User: A threonine on my target, a bacterial anti-sigma factor antagonist, is touched by both chains of my antibody Fv. What surrounds it?

Target: MSVKLTTRQVGDVTVIDAAGRITLGEGSSTFRDSIKDLTTKGHKKVLLNLADVSYIDSSGIGELVSGFTTVSNAGGNLKLLNLTKRIHDLLQITKLYTIFEVFDDEAKGLASFN

Starting Fv: VH: EVQLVQSGAEVKKPGSSVKVSCKASGGSFGYVAVSWVRQAPGQGLEWMGAILLYANSANYAQKFQGRVTITADESTSTAYMELSSLRSEDTAVYYCARLHLFRPDKDYWGQGTLVTVSS VL: NFMLTQPHSVSESPGKTVTISCTRSSGSIEDDPVQWYQQRPGSAPTTVIYENSQRPSGVPDRFSGSIDSSSNSASLTISGLKTEDEADYYCQSSLYLGVFLIFGGGTKLTVL

Structure prediction before any mutation:
């Protein structure tokens, strides 16, 4: 099953609730298109909730990095919320943990944008 | 077009070390790794390790942990693989390969470096 | 960790079609994209398929790749075989998003 993305606004922060798989093909392209849409509409504070992401492959990680860059180039920031142990370990071994701010508490994640 | 040019063939004695270079020309920077893969005569491809260029961080196959060191020099666009405590079974062609980890297209391979370990 | 198992050799006549299998021993073939390399005698490997089914520029469309979840395998299919296709073929997947590479044992293709 590919990823399902649901967006919600909490103040001026857009929270994306991701569920399923962010993998090569539909999952990765769905995520990429969602980030483009948000930046086109002027959303600059993005908190990506990964609690229900069951799997992510190299294509999916590439889209997270690309999404971070897209939001940053638009003058915003993309931050991560609720990494599973797998995703946390993947970010460490790939040395990508320094790119992202990561939270395990939504309230703290939201507050970080101020 | 990316081009990887490796150092020349070497003949080594058991117990010594070898350091193979891999110079890249062309291509863009990004989330790139340089892998080292060897091939003993008549055998398949065996991954030894890689350096993640964006992080200057190397990871090694368990079999080679403690004997292999992989490094890179940004200023010369050159990666290195050093294998110590050589044995006759380390006789192989050693390849470098440049891979884009997260947005792959074709990988680029060096021409190979024959290392012969004999007494 | 997982292994990738390939047949040791395959052979087929010019003009025909061959399929080389690559079976993953544990975890899902869907989890880590598969690459295929061609290696002619005395030469370095070259990529013929990446990300399961994509062809690099310059690779003929008679080379195709696929994966099958039910058999937990990848396949390289070469149609319209030419004598120049005689080579060793390796599948490759990875652990940890490409940080650690895993190669299949290789398949010798003979074109008779």
């Amino acid at each position: 099953m590919s990823v399902k993305l649901t967006t919600r606004q909490v103040g001026d922060v857009t929270v994306i609730d991701a569920a399923g798989r962010i993998t090569l093909g539909e999952g990765s392209s769905t995520f990429r298109d969602s980030i483009k849409d948000l930046t086109t509409k002027g959303h600059k504070k993005v908190l990506l909730n990964l609690a229900d992401v069951s799997y992510i492959d190299s294509s999916g990680i590439g889209e997270l990095v690309s999404g971070f860059t897209t939001v940053s180039n638009a003058g915003g920031n993309l931050k991560l919320l609720n990494l599973t142990k797998r995703i946390h370990d993947l970010l460490q071994i790939t040395k990508l943990y320094t790119i992202f701010e990561v939270f395990d508490d939504e309230a703290k994640g939201l507050a970080s944008f101020n | 077009e990316v081009q990887l040019v490796q150092s020349g063939a070497e003949v080594k004695k058991p117990g010594s070390s070898v350091k193979v270079s891999c110079k890249a020309s062309g291509g863009s920077f990004g989330y790139v790794a340089v892998s080292w893969v060897r091939q003993a005569p008549g055998q398949g491809l065996e991954w030894m390790g890689a350096i993640l260029l964006y992080a200057n961080s190397a990871n090694y196959a368990q079999k080679f942990q403690g004997r292999v060191t992989i490094t890179a020099d940004e200023s010369t666009s050159t990666a290195y693989m050093e294998l110590s405590s050589l044995r006759s079974e380390d006789t192989a062609v050693y390849y470098c390969a440049r891979l884009h980890l997260f947005r792959p297209d074709k990988d680029y391979w060096g021409q190979g470096t024959l290392v012969t370990v004999s007494s | 960790n997982f292994m990738l198992t390939q047949p040791h050799s395959v052979s087929e006549s010019p003009g025909k079609t061959v399929t080389i299998s690559c079976t993953r021993s544990s975890g899902s073939i869907e989890d880590d994209p598969v690459q295929w390399y061609q290696q002619r005698p005395g030469s370095a490997p070259t990529t013929v398929i990446y990300e399961n089914s994509q062809r690099p520029s310059g690779v003929p469309d008679r080379f195709s790749g696929s994966i099958d979840s039910s058999s937990n395998s990848a396949s390289l299919t070469i149609s319209g075989l030419k004598t120049e296709d005689e080579a060793d073929y390796y599948c490759q997947s990875s652990l940890y998003l490409g940080v650690f590479l895993i190669f299949g044992g290789g398949t010798k293709l003979t074109v008779l």

Advisor: Every structure and binding outcome here is computed rather than measured. H: and L: mark the antibody's heavy and light chains, target residues have no prefix, and numbering is sequential along each chain.

That threonine, Thr94, adjoins a hydrophobic surface including Ile61, Val65, Leu90, Ile93 and Leu96. H:Tyr54 hydrogen-bonds to its backbone, while H:Leu52, L:Leu97 and L:Val99 rest against it.

User: Would tyrosine in place of H:Arg103, with aspartate in place of L:Leu97, make a stronger or weaker candidate?

Advisor: Much weaker, by prediction. H:Arg103 in CDR-H3 has no lasting contact, but L:Leu97 in CDR-L3 nestles among Asp57, Ser58, Ile61, Leu90 and Thr94. The variant has no reliable placement, perhaps because burying a carboxylate there is costly.

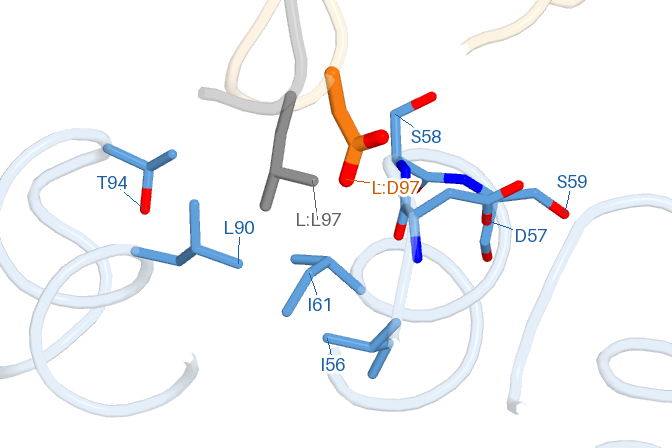
Aspartate in place of L:Leu97 is overlaid near Asp57, Ile61 and Leu90, with the old side chain gray, the new orange and target residues blue. Throughout, dashed lines are the polar contacts of just the one model drawn; the text counts only contacts that most of the models share.

User: Would ordering glycine in place of H:Leu52 and arginine in place of L:Tyr96 give me a better binder?

Advisor: No, a far worse one is predicted. H:Leu52 in CDR-H2 touches Thr94, and L:Tyr96 in CDR-L3 covers Leu90 and Ile93. Removing one side chain and charging the other plausibly explains why no dependable pose emerges.

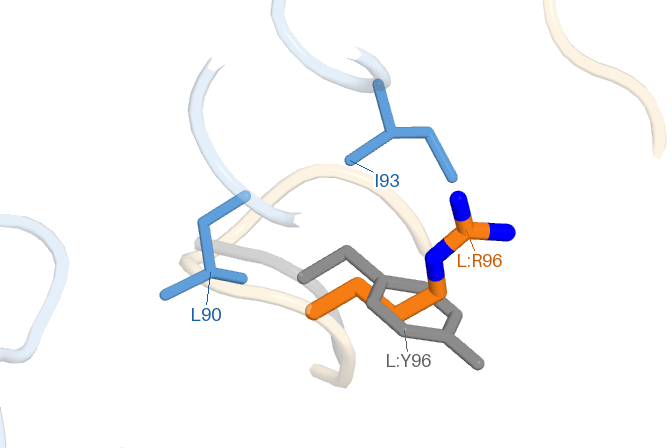
Arginine in place of L:Tyr96 is overlaid beside Leu90 and Ile93.

User: Gain, loss or no change from threonine in place of H:Leu101 and tryptophan in place of L:Leu97?

Advisor: A large predicted loss, with an uncertain pose. H:Leu101 in CDR-H3 only grazes Ser58, whereas L:Leu97 is closely surrounded, so a bulky indole may not fit.

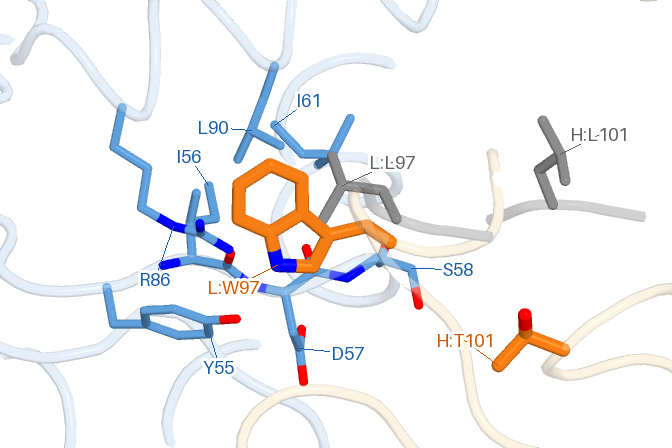
Tryptophan at L:97 and threonine at H:101 are overlaid near Ser58, Ile61 and Leu90.

User: Is a variant with valine in place of H:Leu52 and histidine in place of H:Leu101 stronger or weaker?

Advisor: Weaker, as modelled. The pose changes, the shorter valine scarcely reaches Thr94, and histidine finds no steady partner. Either mutation could be responsible.

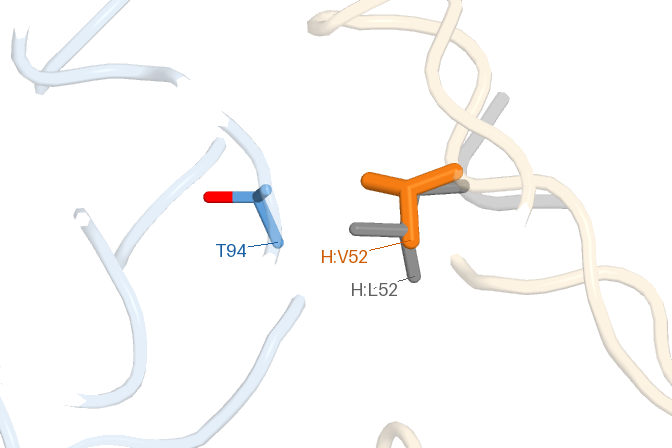
Valine in place of H:Leu52 is shown with Thr94.

User: Would glutamate in place of L:Asp31 and histidine in place of L:Tyr96 bind better?

Advisor: No, predicted binding is far worse. L:Asp31 in CDR-L1 forms a salt bridge with Arg21 and a backbone hydrogen bond with Tyr55. Lengthening it could disturb these, and histidine offers Leu90 and Ile93 less hydrophobic surface, but no trustworthy pose confirms either idea.

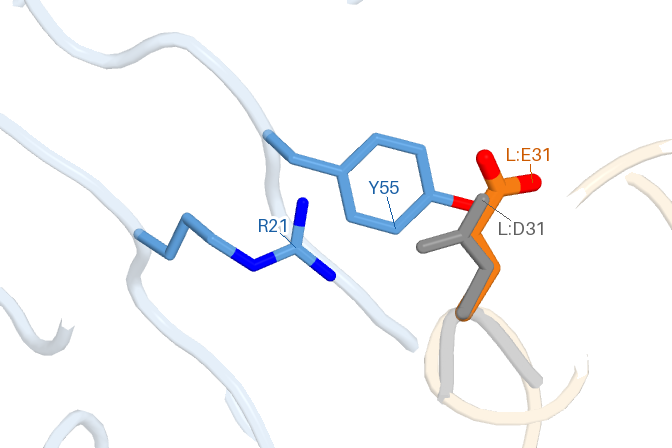
Glutamate in place of L:Asp31 is overlaid near Arg21 and Tyr55.

User: Gain or loss from tryptophan in place of H:Tyr54 and aspartate in place of L:Glu51?

Advisor: A predicted loss. Tryptophan keeps the CDR-H2 hydrogen bond to Thr94 and adds contact with Leu96, while aspartate in CDR-L2 still touches Leu24. The contacts don't explain the decline.

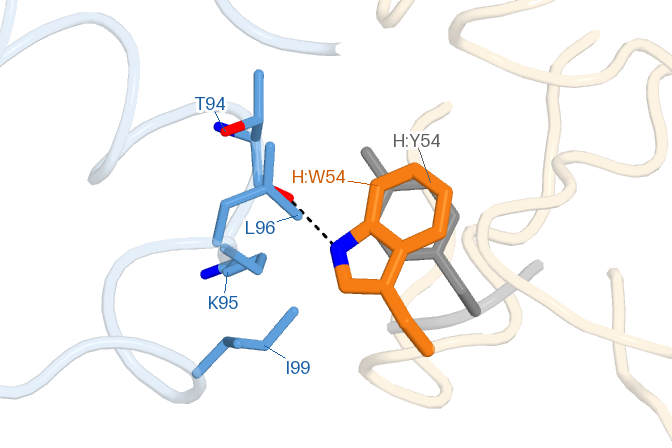
Tryptophan in place of H:Tyr54 appears with Thr94 and Leu96.

User: Stronger or weaker with arginine in place of H:Phe102 and tyrosine in place of L:Leu97?

Advisor: Much weaker, the prediction suggests, with no settled pose. H:Phe102 in CDR-H3 lies over Ile61, Gly62 and Leu96, a nonpolar patch probably ill suited to arginine. Tyrosine may also crowd the leucine's site.

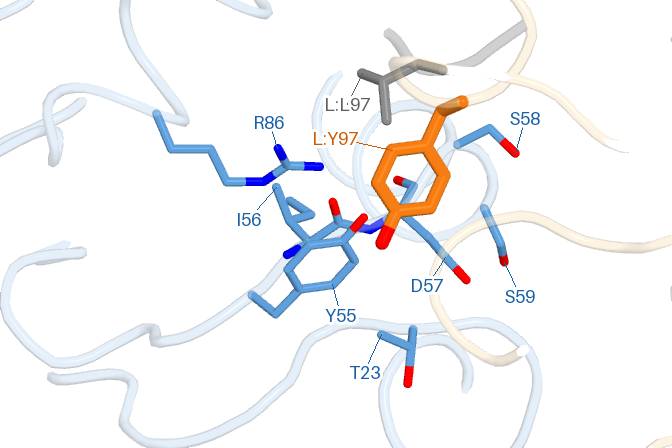
Tyrosine in place of L:Leu97 is overlaid near Asp57, Ser58 and Arg86.

User: Would ordering glutamate in place of both H:Ala55 and L:Asp31 give me a better binder?

Advisor: Yes, a far better one is predicted, and it becomes the best design so far. H:Glu55 in CDR-H2 touches Lys95, as alanine does. L:Glu31 leaves Arg21 and Tyr55 for a backbone hydrogen bond with Arg86. Meanwhile H:Leu101 gains a backbone hydrogen bond with Ser58 and contact with Thr94, and H:Pro104 meets Ser58. This closer seating of CDR-H3 may explain the gain, and the earlier loss with L:Glu31 now seems to involve its histidine partner.

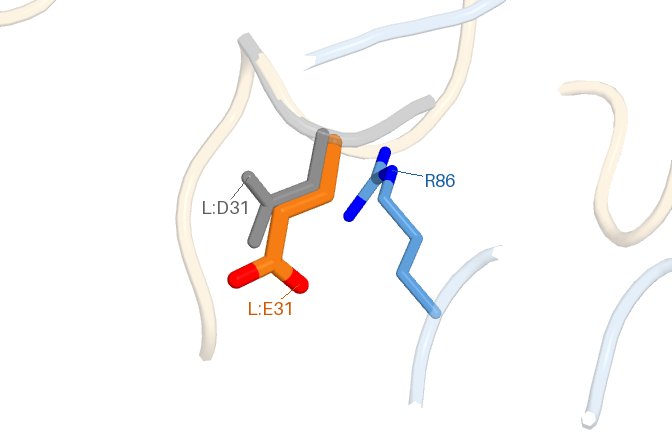
Glutamate in place of L:Asp31 is shown with Arg86.

User: From there, gain or loss from aspartate in place of L:Glu31 and asparagine in place of L:Leu95?

Advisor: A large computed loss, leaving the pose unresolved. Aspartate may give up the Arg86 bond. L:Leu95 has no stable target contact, but might support the shape of CDR-L3.

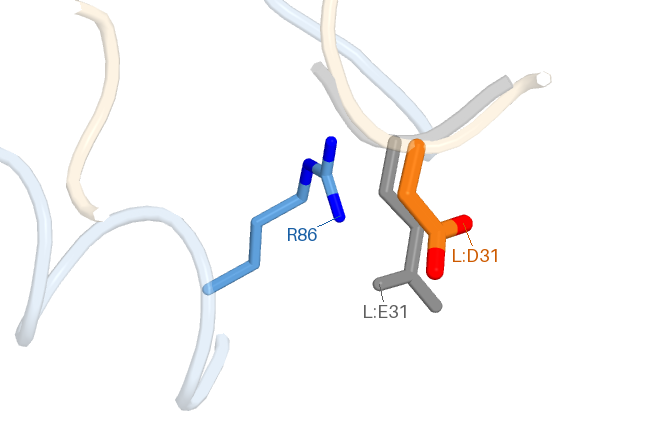
Aspartate in place of L:Glu31 is overlaid beside Arg86.

User: Would tyrosine in place of H:Phe102 and methionine in place of L:Leu97 be stronger or weaker?

Advisor: Much weaker in the prediction, without a reliable pose. H:Phe102 now also touches Val65, and a hydroxyl there might be buried without a partner. Flexible methionine may also fit less snugly than leucine.

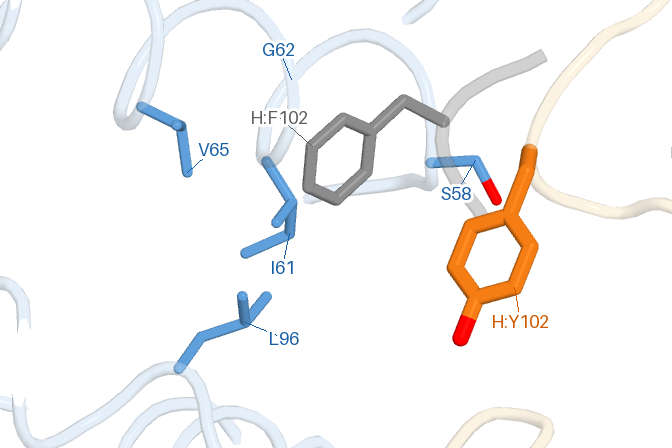
Tyrosine in place of H:Phe102 is overlaid near Ile61, Gly62, Val65 and Leu96.

User: Would methionine in place of H:Leu52 and histidine in place of H:Tyr54 improve my binder?

Advisor: No, it is expected to be far worse. Both original residues press against Thr94, and the tyrosine also bonds to its backbone. Changing both may loosen that grip, though the new pose is uncertain.

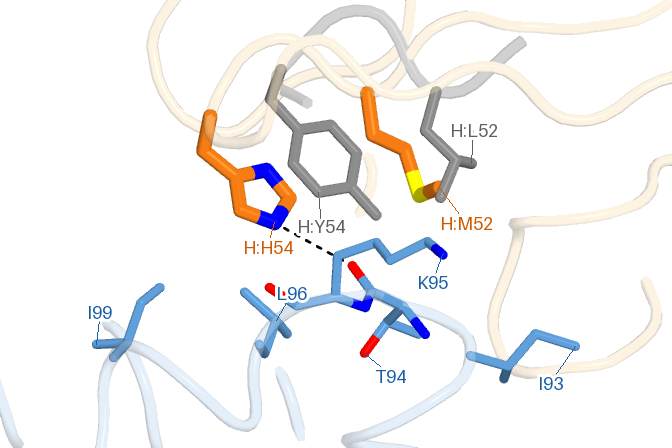
Methionine at H:52 and histidine at H:54 appear with Thr94, Lys95 and Leu96.

User: Gain, loss or no change from isoleucine in place of H:Leu101 and aspartate in place of L:Glu31?

Advisor: A large predicted loss, with no convincing placement. Both positions make backbone hydrogen bonds, with Ser58 and Arg86 respectively. Branching nearer the backbone or shortening the acid could upset that arrangement.

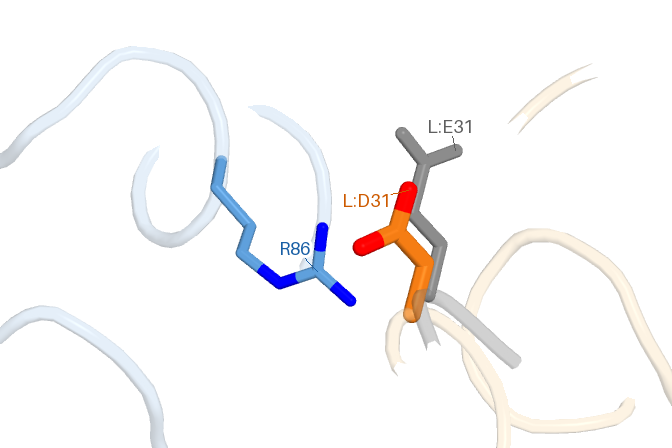
Aspartate in place of L:Glu31 is overlaid near Arg86.

User: Stronger or weaker with leucine in place of L:Glu51 and isoleucine in place of L:Leu97?

Advisor: Much weaker, as computed. L:Glu51 now sits near the similarly charged Asp57, so removing its charge looks helpful, yet no clear pose results. Isoleucine may be the wrong shape for the space beside Ile61 and Leu90.

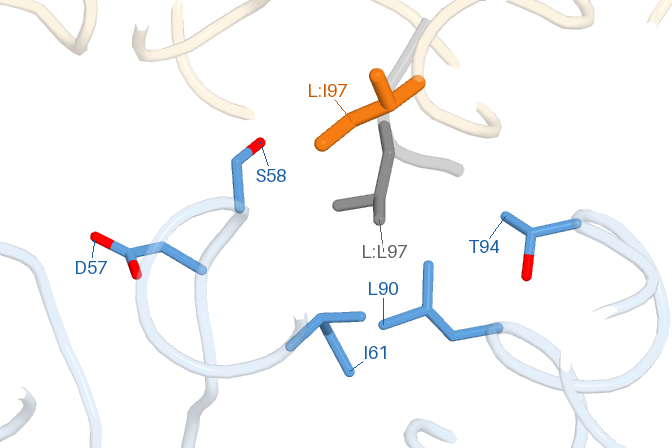
Isoleucine in place of L:Leu97 is overlaid among Ser58, Ile61, Leu90 and Thr94.

User: Would ordering serine in place of H:Phe29 and alanine in place of H:Glu55 give me a better binder?

Advisor: Yes, a better one by prediction, and it becomes the best design so far. Neither residue at H:29 in CDR-H1 steadily touches the target, alanine still meets Lys95, and L:Gln54 loses contact with Leu24. The contacts leave the gain unexplained, but glutamate at H:55 appears dispensable.

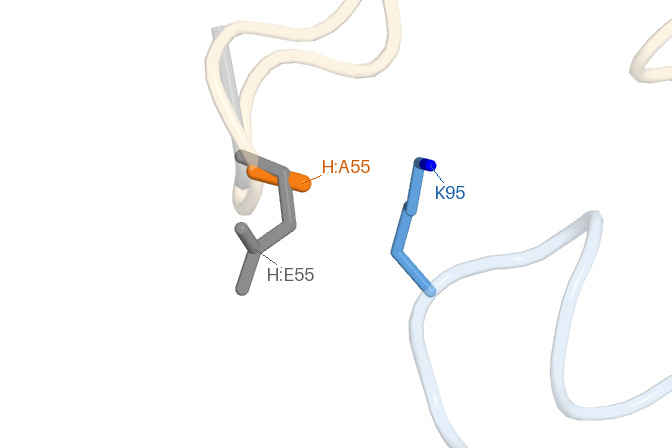
Alanine in place of H:Glu55 is shown with Lys95.

User: Gain or loss from serine in place of H:Pro104 and arginine in place of L:Glu51?

Advisor: A large modelled loss. Serine gives up proline's contact with Ser58, and arginine forms no lasting pair with Asp57. H:Tyr54 loses its packing against Thr94, H:Phe102 leaves Ile61, and the Arg86 bond disappears, suggesting widespread loosening.

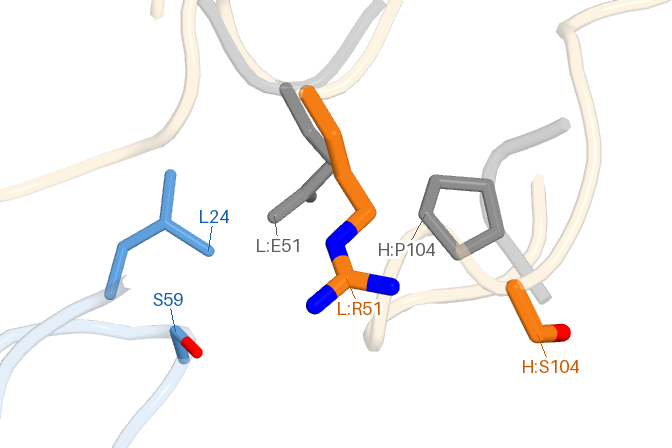
Arginine at L:51 and serine at H:104 appear with Leu24 and Ser59.

User: Would aspartate in place of both L:Glu31 and L:Leu97 make a stronger or weaker candidate?

Advisor: Much weaker, by prediction. L:Asp31 returns to Arg21 and Tyr55, while L:Asp97 pairs with Arg86 and bonds to the Ser58 backbone. However, L:97 loses Ile61 and Thr94, and H:Leu101 also leaves Thr94. The new polar bonds, even with added contacts at Leu24 and Ile93, apparently cannot replace that central packing.

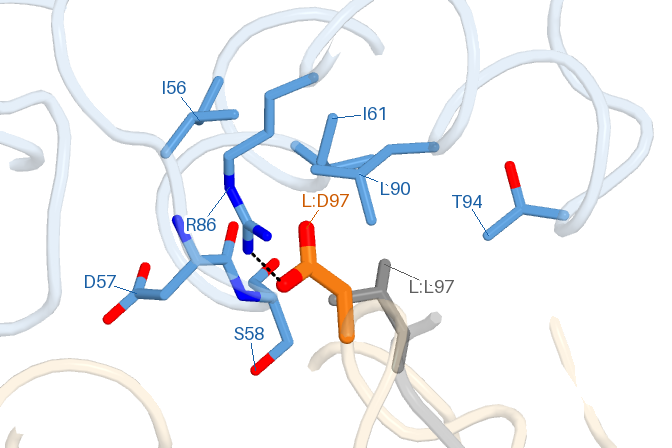
Aspartate in place of L:Leu97 appears with Ser58, Ile61, Arg86 and Thr94.

User: Would phenylalanine in place of H:Leu52 and serine in place of H:Pro104 give me a better binder?

Advisor: No, a far worse one is predicted. Leucine rests against Thr94 and Lys95, whereas phenylalanine only brushes Thr94, and serine again loses Ser58. Contacts appear at Leu96 and Tyr55, but H:Leu101 leaves Thr94 and the Arg86 bond goes. Either ring bulk or lost proline rigidity could unseat the loops.

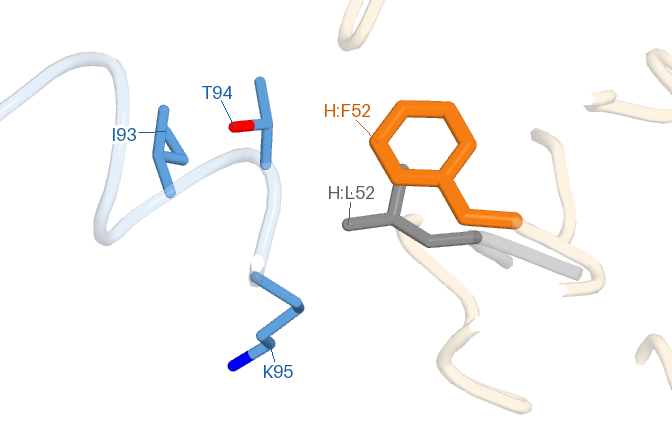
Phenylalanine in place of H:Leu52 appears with Ile93, Thr94 and Lys95.

User: Which design is best overall, and what does this target want?

Advisor: The best has serine in place of H:Phe29 and glutamate in place of L:Asp31. It is predicted to bind far better than the start, with a confidently modelled interface.

Its sequence: VH: EVQLVQSGAEVKKPGSSVKVSCKASGGSSGYVAVSWVRQAPGQGLEWMGAILLYANSANYAQKFQGRVTITADESTSTAYMELSSLRSEDTAVYYCARLHLFRPDKDYWGQGTLVTVSS VL: NFMLTQPHSVSESPGKTVTISCTRSSGSIEEDPVQWYQQRPGSAPTTVIYENSQRPSGVPDRFSGSIDSSSNSASLTISGLKTEDEADYYCQSSLYLGVFLIFGGGTKLTVL

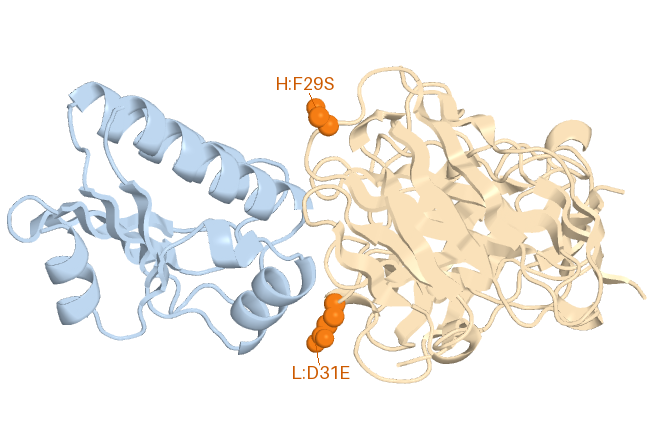
The whole complex shows the target pale blue, the binder pale orange and the side chains changed from the start as orange spheres.

The predictions favor hydrophobic cover: L:Leu97 against Ile61 and Leu90, H:Phe102 and H:Tyr31 over Val65 and Leu96, and L:Tyr96 and L:Val99 on Ile93. Around Thr94 they favor leucines at H:52 and H:101 and a hydrogen-bonding tyrosine at H:54. They prefer proline at H:104 beside Ser58 and glutamate at L:31 beside Arg86, while small H:Ala55 and H:Ser57 suffice at Lys95.

They disfavor charging or reshaping the central hydrophobic side chains, even conservatively. Every variant replacing L:Leu97 or H:Leu52 fares worse, although the mutations come in pairs, so each position's contribution remains an inference.